# Mutating a nanobody against alkylmercury lyase

Target, alkylmercury lyase: MAEQRGPRVELLWFQDCPNHQAARAMLGDLLSELAPGTTVEDVDASDPAVAEQNRFPGSPTIRIDGRDVDPSFRDPGDYTPRCRLYYTAEGLRGVPERAWVVSALRASLERRGHAVR

Starting nanobody, numbered sequentially along the chain: EVQLLESGGGEVQPGGSLRLSCAASGFTFSSSWMSWYRQAPGKQREWVSTIDNGGYSYYAESVKGRFTISRDNAKNTLYLQMSSLRAEDTAVYYCAKHKDDLTDFIDRPSAVKYWGQGTLVTVKP

Computed backbone of the complex, before any changes:
């Protein structure tokens, strides 16, 4: 019997926006701490058909269990591949807040019955 | 070699409108991220708005709904349409060309590579 073990983590990215490299590094650090053994599903949204199918809001996008980590996320309705900027409490930047990812990972682990530190 | 030349500043009554322009040269305007900043007397320079190379725009909370940033790539010109002006909008407004690195915070002066000379907007009390 297969058990669901850890969070489903997706990184959606666009080749002409290099910000996903920083997002990938942050995910690696956080997953090694909070959910060891969790892999990241890479979604190359450079192809407009893939971007449309994934409702791609821009690069980089991080989803935990299918949900965007930005608490203020709203579907843009236009999925043309592009860089994404985030309105964070500290300012406007091209990657999601670390704290948003931590919060989403902890919530996912709680839903799955794991101990969360 | 890079030049950013603002124009369109002046005096206006509260509730009035102004349109600022920034003529750009010495770099590839159409591929650049461009911003407006402002500096009121005695205050630090603050971010107003950014427009990316694809035309998507971003605004400081204090100006959302009142200001519109735009660009004309054929004319190498950046614009700021200001409406519903208030006394607290009084400032020198600066055209800015953003650095190419987008991973740091982009809504602060450290993100700017080149500055214009500024144009003064005075909203009468």
């Amino acid at each position: 019997m297969a058990e669901q073990r850890g969070p489903r983590v997706e990184l959606l990215w666009f080749q002409d926006c290099p910000n996903h490299q920083a997002a990938r590094a942050m995910l690696g650090d956080l997953l090694s701490e909070l959910a060891p053994g969790t892999t990241v599903e890479d979604v190359d949204a450079s192809d407009p058909a893939v971007a449309e199918q994934n409702r791609f809001p821009g690069s980089p996008t991080i989803r935990i269990d299918g949900r965007d980590v930005d608490p203020s996320f709203r579907d843009p309705g236009d999925y043309t591949p592009r860089c994404r900027l985030y309105y964070t409490a500290e300012g406007l930047r091209g990657v999601p807040e670390r704290a948003w990812v931590v919060s989403a990972l902890r919530a996912s682990l709680e839903r799955r019955g794991h101990a969360v530190r | 070699e890079v030049q950013l030349l603002e124009s369109g500043g002046g005096e206006v009554q509260p509730g009035g409108s102004l349109r600022l322009s920034c003529a750009a040269s010495g770099f590839t305007f159409s591929s650049s991220w461009m911003s407006w900043y402002r500096q009121a007397p005695g205050k630090q320079r603050e971010w107003v708005s950014t427009i990316d190379n694809g035309g998507y725009s971003y605004y400081a909370e204090s100006v959302k709904g009142r200001f519109t940033i735009s660009r004309d790539n054929a004319k190498n010109t950046l614009y700021l349409q200001m409406s519903s002006l208030r006394a607290e909008d009084t400032a020198v407004y600066y055209c800015a060309k953003h650095k190419d690195d987008l991973t740091d915070f982009i809504d602060r002066p450290s993100a700017v590579k080149y500055w214009g000379q500024g144009t003064l907007v005075t909203v009468k009390p």

Every structure and effect on binding described here came from computation rather than experiment.

## Step 1: Y58→L

Y58→L in CDR2 was predicted to disfavor complex formation. The tyrosine had rested against target L85, Y87 and L92, whereas the variant could not be placed reliably. Leucine may have been too small to cover this hydrophobic patch.

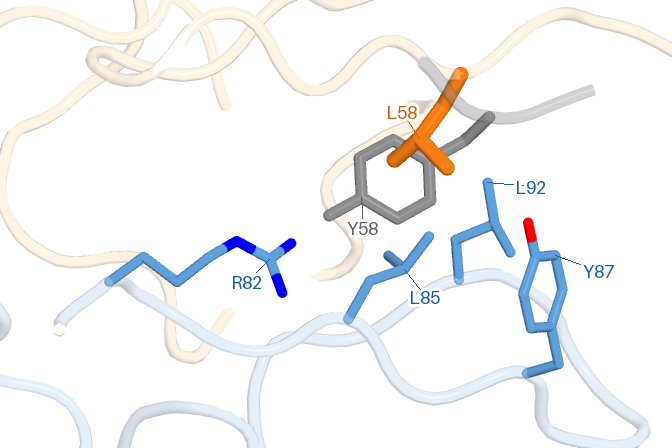
Y58→L, with the old side chain gray, the new one orange, and target R82, L85, Y87 and L92 blue. Here and below, any dashes link polar atoms that lie close in one sampled model; the text goes by what most predictions agree on, which may be fewer bonds.

## Step 2: T103→V, F105→Y, R108→K

With T103→V, F105→Y and R108→K in CDR3, the complex was expected to form more readily, and this design became the incumbent. V103 gained a backbone hydrogen bond to target R93. Y105 kept the ring's packing against target E90, G91 and R93 and added a hydrogen bond to E97, while K108 lost arginine's bond to the E90 backbone.

Elsewhere, binder L102 paired backbones with target G94, binder Y58 and D107 stopped packing against target L92, and binder Y59 lost its bond to target Y87. No single mutation could be credited.

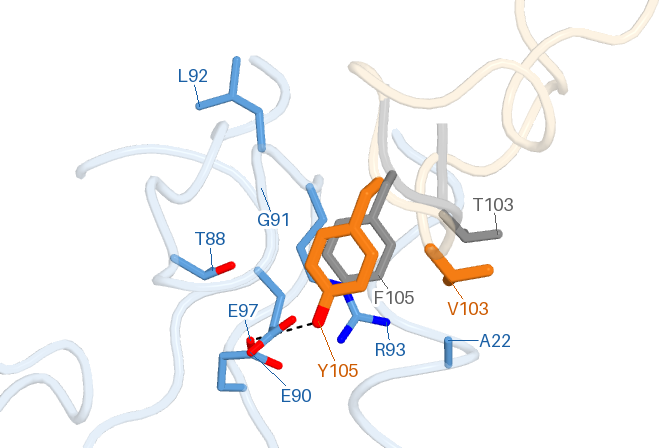
F105→Y and T103→V near target E90, G91, R93 and E97.

## Step 3: N53→H

Modeling N53→H in CDR2 appeared to leave binding about unchanged, and the incumbent stood. Asparagine had no persistent partner, and histidine only grazed target D16 and C83.

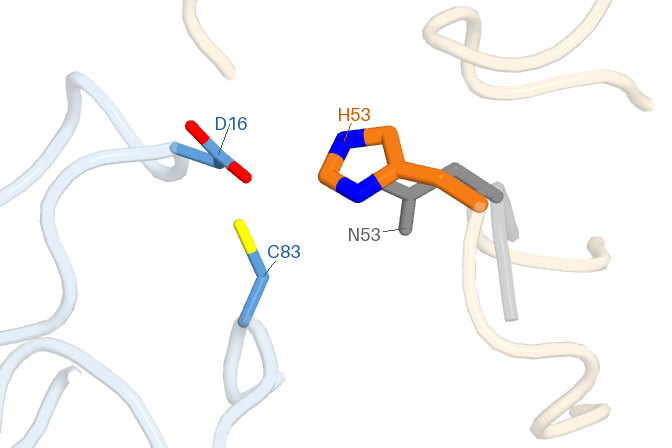
N53→H beside target D16 and C83.

## Step 4: V103→E, D104→E, Y105→N

Together, V103→E, D104→E and Y105→N strongly disfavored the predicted complex. V103 had bonded to target R93, D104 had brushed it, and Y105 had lain across E90, G91 and R93. The variant had no dependable placement, perhaps because it lost the ring or added negative charge.

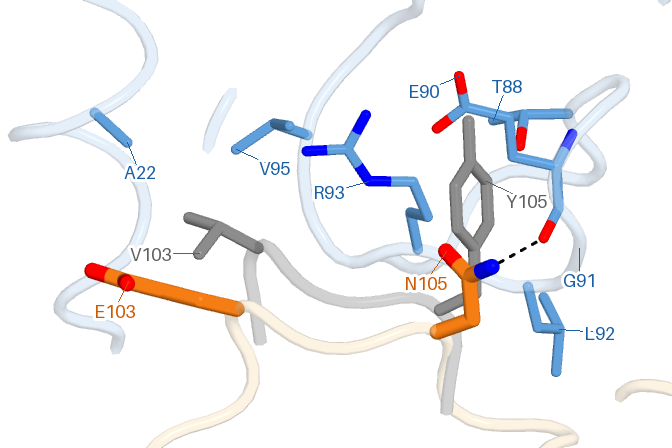
Y105→N and V103→E near target E90, G91, R93 and V95.

## Step 5: Y58→F, L102→I, Y105→R

After Y58→F, L102→I and Y105→R, the complex was expected to form less readily. These mutations removed both tyrosine hydroxyls, one bonded to target E97, and put a β-branched residue where the binder's backbone met target N19 and G94. The new arrangement was too uncertain to show which mattered.

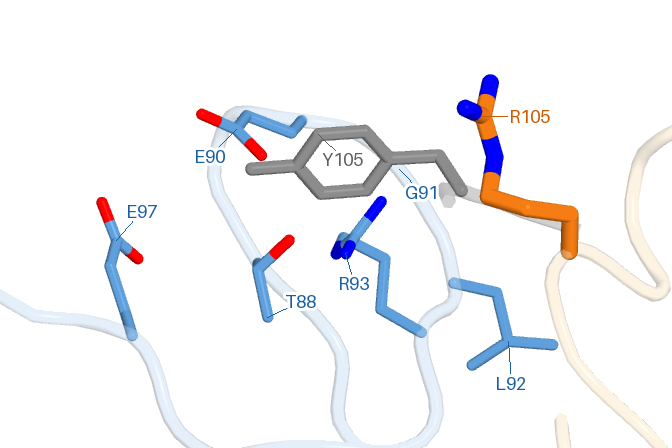
Y105→R near target E90, R93 and E97.

## Step 6: D107→P

The modeled mutation D107→P appeared to impair binding severely. Aspartate had touched target G91 and hydrogen-bonded to the L92 backbone, and no credible complex emerged without it. Proline lacks a polar side chain and restricts the backbone, so it may have distorted CDR3.

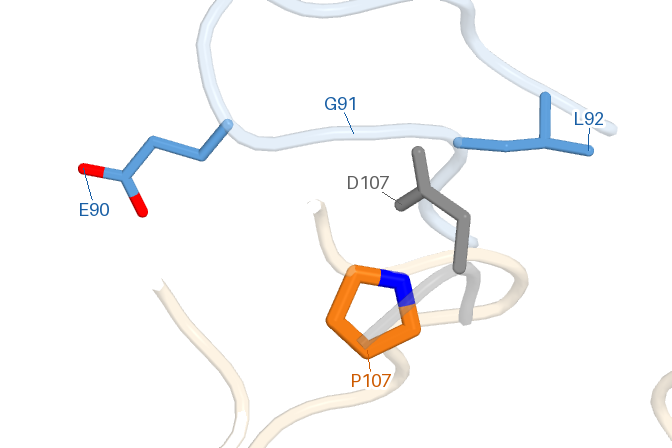
D107→P beside target E90, G91 and L92.

## Step 7: Y58→S

Y58→S likely disfavored complex formation, according to the prediction. The ring had covered target L85 and Y87, and the serine variant's position was unresolved. A small polar group presumably made a poor partner for those side chains.

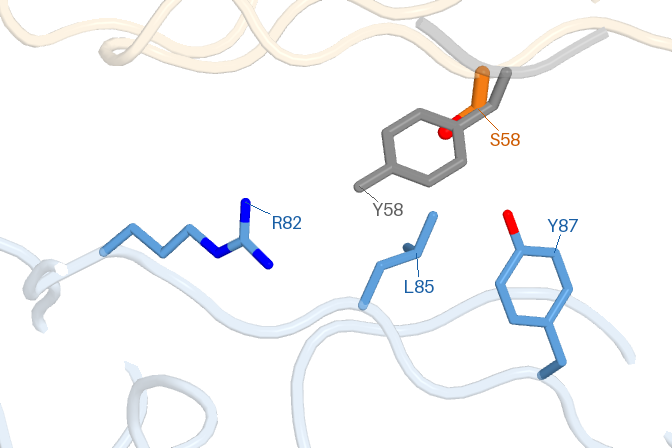
Y58→S near target R82, L85 and Y87.

## Step 8: W33→L, Y58→L, I106→N

With W33→L, Y58→L and I106→N, the complex was predicted to form far less readily. The original residues, one from each CDR, had converged on target L85, with W33 also reaching C83 and I106 reaching L92. No reliable geometry remained. Y58→L had already hurt alone, and further erosion of the hydrophobic cluster probably compounded it.

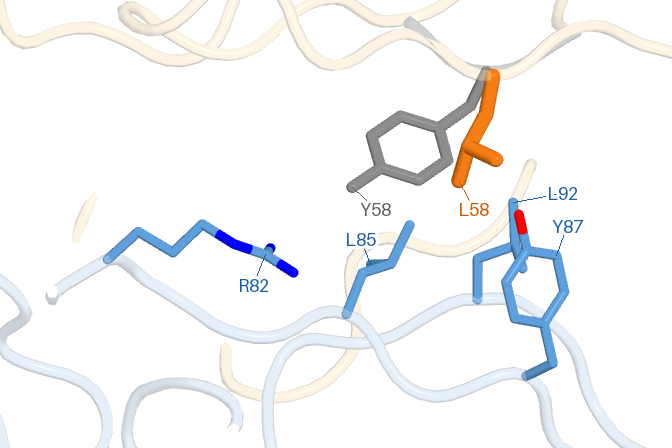
Y58→L, with the variant laid onto the earlier pose, near target L85, Y87 and L92.

## Step 9: D107→Y

When modeled, D107→Y appeared to impair binding. Tyrosine merely skimmed target E90, giving up the contact with G91 and the bond to the L92 backbone. As with proline, the result suggested that this site suited a short polar side chain.

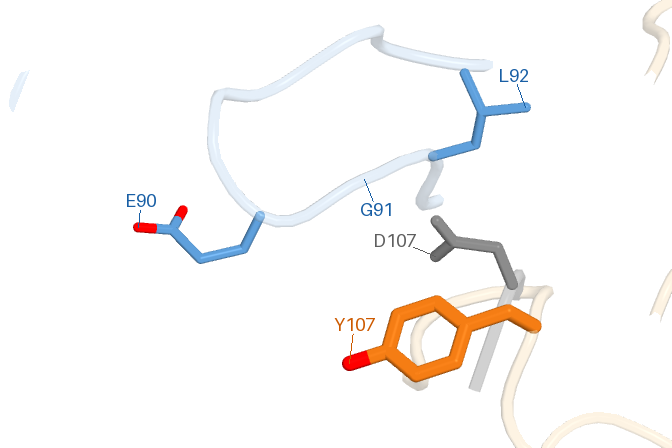
D107→Y beside target E90, G91 and L92.

## Step 10: D104→L

D104→L was computed to disfavor complex formation. Aspartate had made only glancing contact with target L92 and R93, and the variant could not be positioned with confidence. The contacts did not explain the loss.

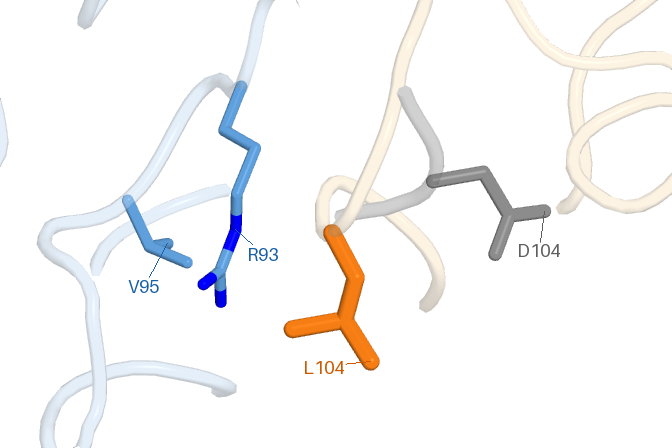
D104→L near target R93 and V95.

## Step 11: D104→E

If the binder underwent D104→E, its complex was expected to form about as readily, so the incumbent remained. Glutamate kept the faint contacts with target L92 and R93, while binder D107 regained packing against target L92. Beside the leucine result, this hinted that charge or polarity mattered here.

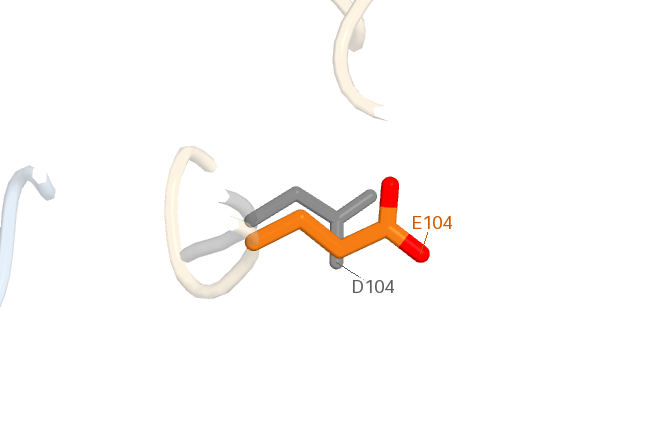
D104→E, with no target residue close enough to draw.

## Step 12: G54→L

What was modeled next was G54→L in CDR2, and it appeared to enhance binding. Glycine had offered no lasting contact, whereas leucine settled against target F14 and R82, plausibly burying nonpolar surface on the ring and the arginine's aliphatic stem. Binder D107 also regained packing against target L92. The mutation was carried forward.

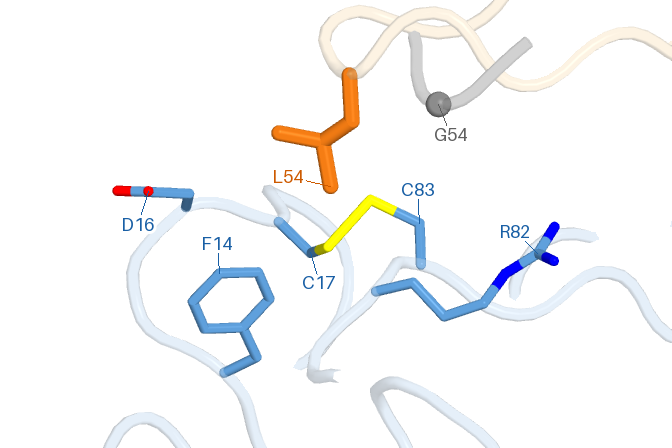
G54→L among target F14, D16, C17, R82 and C83.

## Step 13: K108→D

K108→D was predicted to disfavor complex formation. In the new incumbent, lysine hydrogen-bonded to the backbone of target E90, but aspartate found no stable partner. Repulsion from that glutamate may have added to the cost.

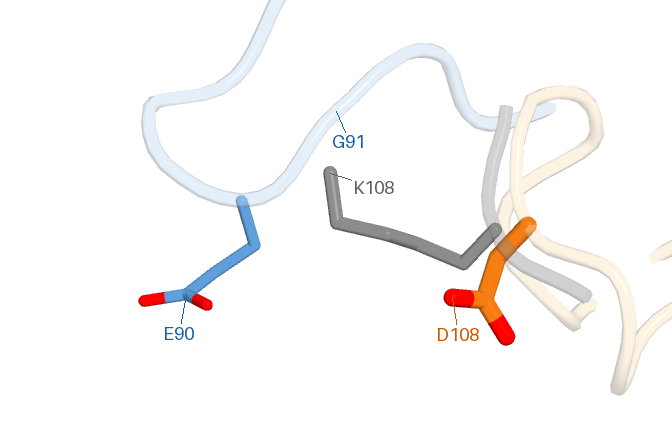
K108→D near target E90 and G91.

## Step 14: L54→Q, Y58→W, V103→Q

Given L54→Q, Y58→W and V103→Q, the complex was expected to form about as readily, and none was retained. Q54 lost target F14 but kept R82 and bonded to the P81 backbone. W58 traded a hydrogen bond to target R82 for broader packing across L85, Y87 and L92. Q103 lost the backbone bond to target R93, and binder Y56 gained a bond to target D78. Gains and losses may have canceled.

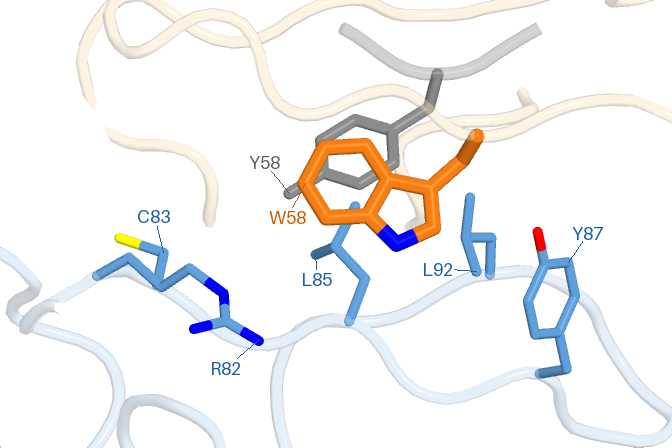
Y58→W near target R82, L85, Y87 and L92.

## Step 15: N53→H

N53→H, modeled on the incumbent carrying L54, appeared to enhance binding and was kept. Both asparagine and histidine hydrogen-bonded to the backbone of target D16, so the contacts did not account for the gain. Since the same mutation had been neutral beside G54, the neighboring leucine may have helped position the ring.

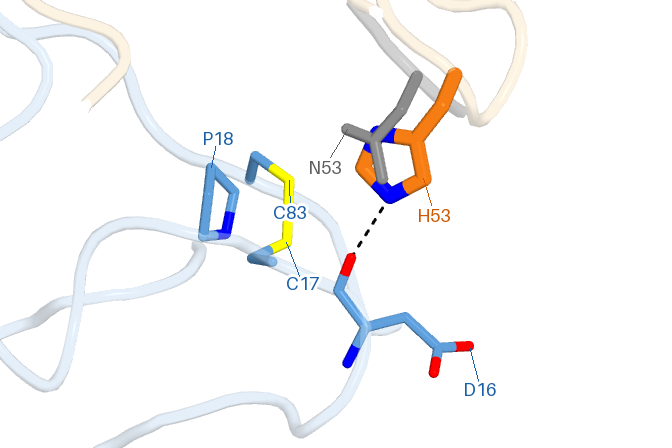
N53→H near target D16, C17, P18 and C83.

## Step 16: Y56→N, Y58→I, D104→I

The combination of Y56→N, Y58→I and D104→I disfavored the computed complex. N56 scarcely reached target R82, where tyrosine had packed, and I58 lost the bond to R82 while contacting L85 and L92. In this incumbent, D104 formed a salt bridge with target R93 and bonded to the G94 backbone, and isoleucine could do neither. New packing of binder V103 against target V95 evidently did not compensate.

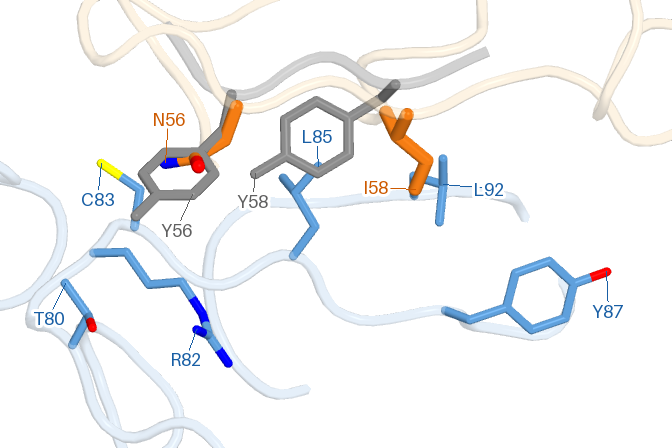
Y58→I and Y56→N near target R82, L85 and L92.

## Step 17: H53→F, V103→G, D104→F

With H53→F, V103→G and D104→F, the complex was predicted to form far less readily. F53 leaned on target D16 and C83 without histidine's hydrogen bond. G103 lost valine's packing against target P18 and its backbone bond to N19, and F104 exchanged aspartate's polar contacts for packing against target V95. Lost bonds and a looser loop could both have contributed.

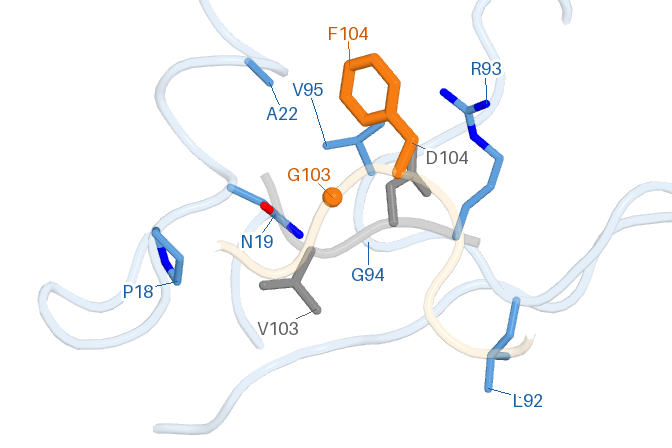
D104→F and V103→G near target P18, N19, R93, G94 and V95.

## Step 18: H53→K

In the model, H53→K appeared to impair binding greatly. Lysine lost the bond to target D16 and held no steady contact. The binder shifted, bringing its Y58 against target Y87 and L92 and its Y59 backbone into a bond with Y87. A long, charged side chain seemed ill suited to this site.

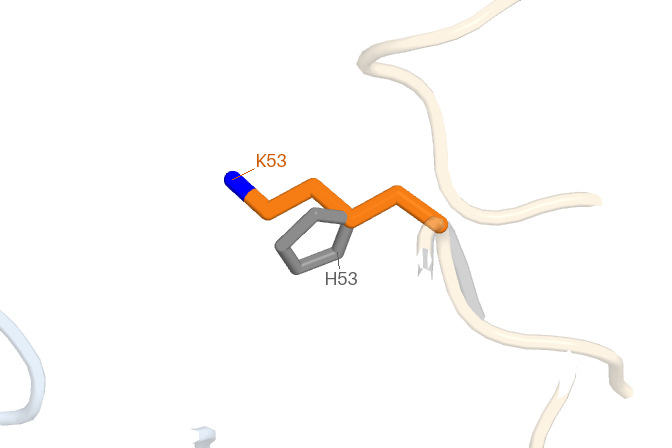
H53→K, with the old binder laid onto the new pose and no target residue close enough to draw.

## The final design

The best design came from step 15 and carried N53→H, G54→L, T103→V, F105→Y and R108→K. It was predicted to bind far better than the starting nanobody, through a confidently modeled interface.

Final sequence: EVQLLESGGGEVQPGGSLRLSCAASGFTFSSSWMSWYRQAPGKQREWVSTIDHLGYSYYAESVKGRFTISRDNAKNTLYLQMSSLRAEDTAVYYCAKHKDDLVDYIDKPSAVKYWGQGTLVTVKP

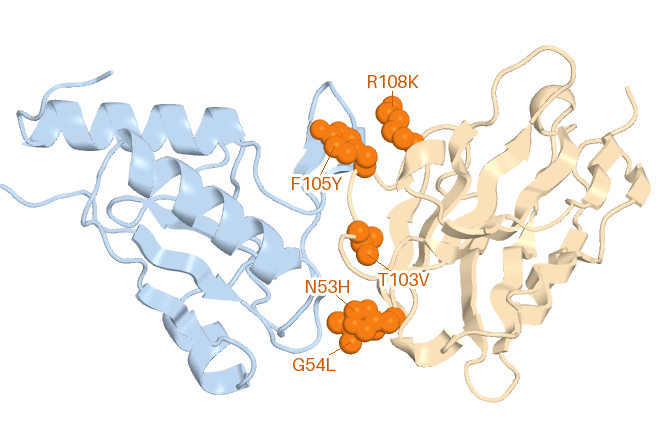
The final complex, with the target pale blue, the binder pale orange and the mutated side chains as orange spheres.

## What the target wanted from a binder

The predictions favored a hydrophobic cluster of binder W33, W47, Y58 and I106 around target L85 and L92. Position 58 appeared to need a large aromatic ring, with tryptophan tolerated in one combination. Nearby, they favored leucine at 54 against target F14 and, alongside it, histidine at 53 bonding to the target D16 backbone, while binder Y56 covered target R82.

In CDR3, the favored arrangement paired the Y105 and I106 backbones with target L92 and set L102 and V103 against target N19 and P18. It placed an acidic residue at 104 near target R93, an aromatic ring at 105, aspartate at 107 for the L92 backbone, and a basic residue at 108.

The predictions argued against shrinking position 58 and against lysine at 53, hydrophobic residues at 104, proline or tyrosine at 107, and aspartate at 108. Both combinations that removed the ring at 105 also lost predicted binding, although neither isolated its role.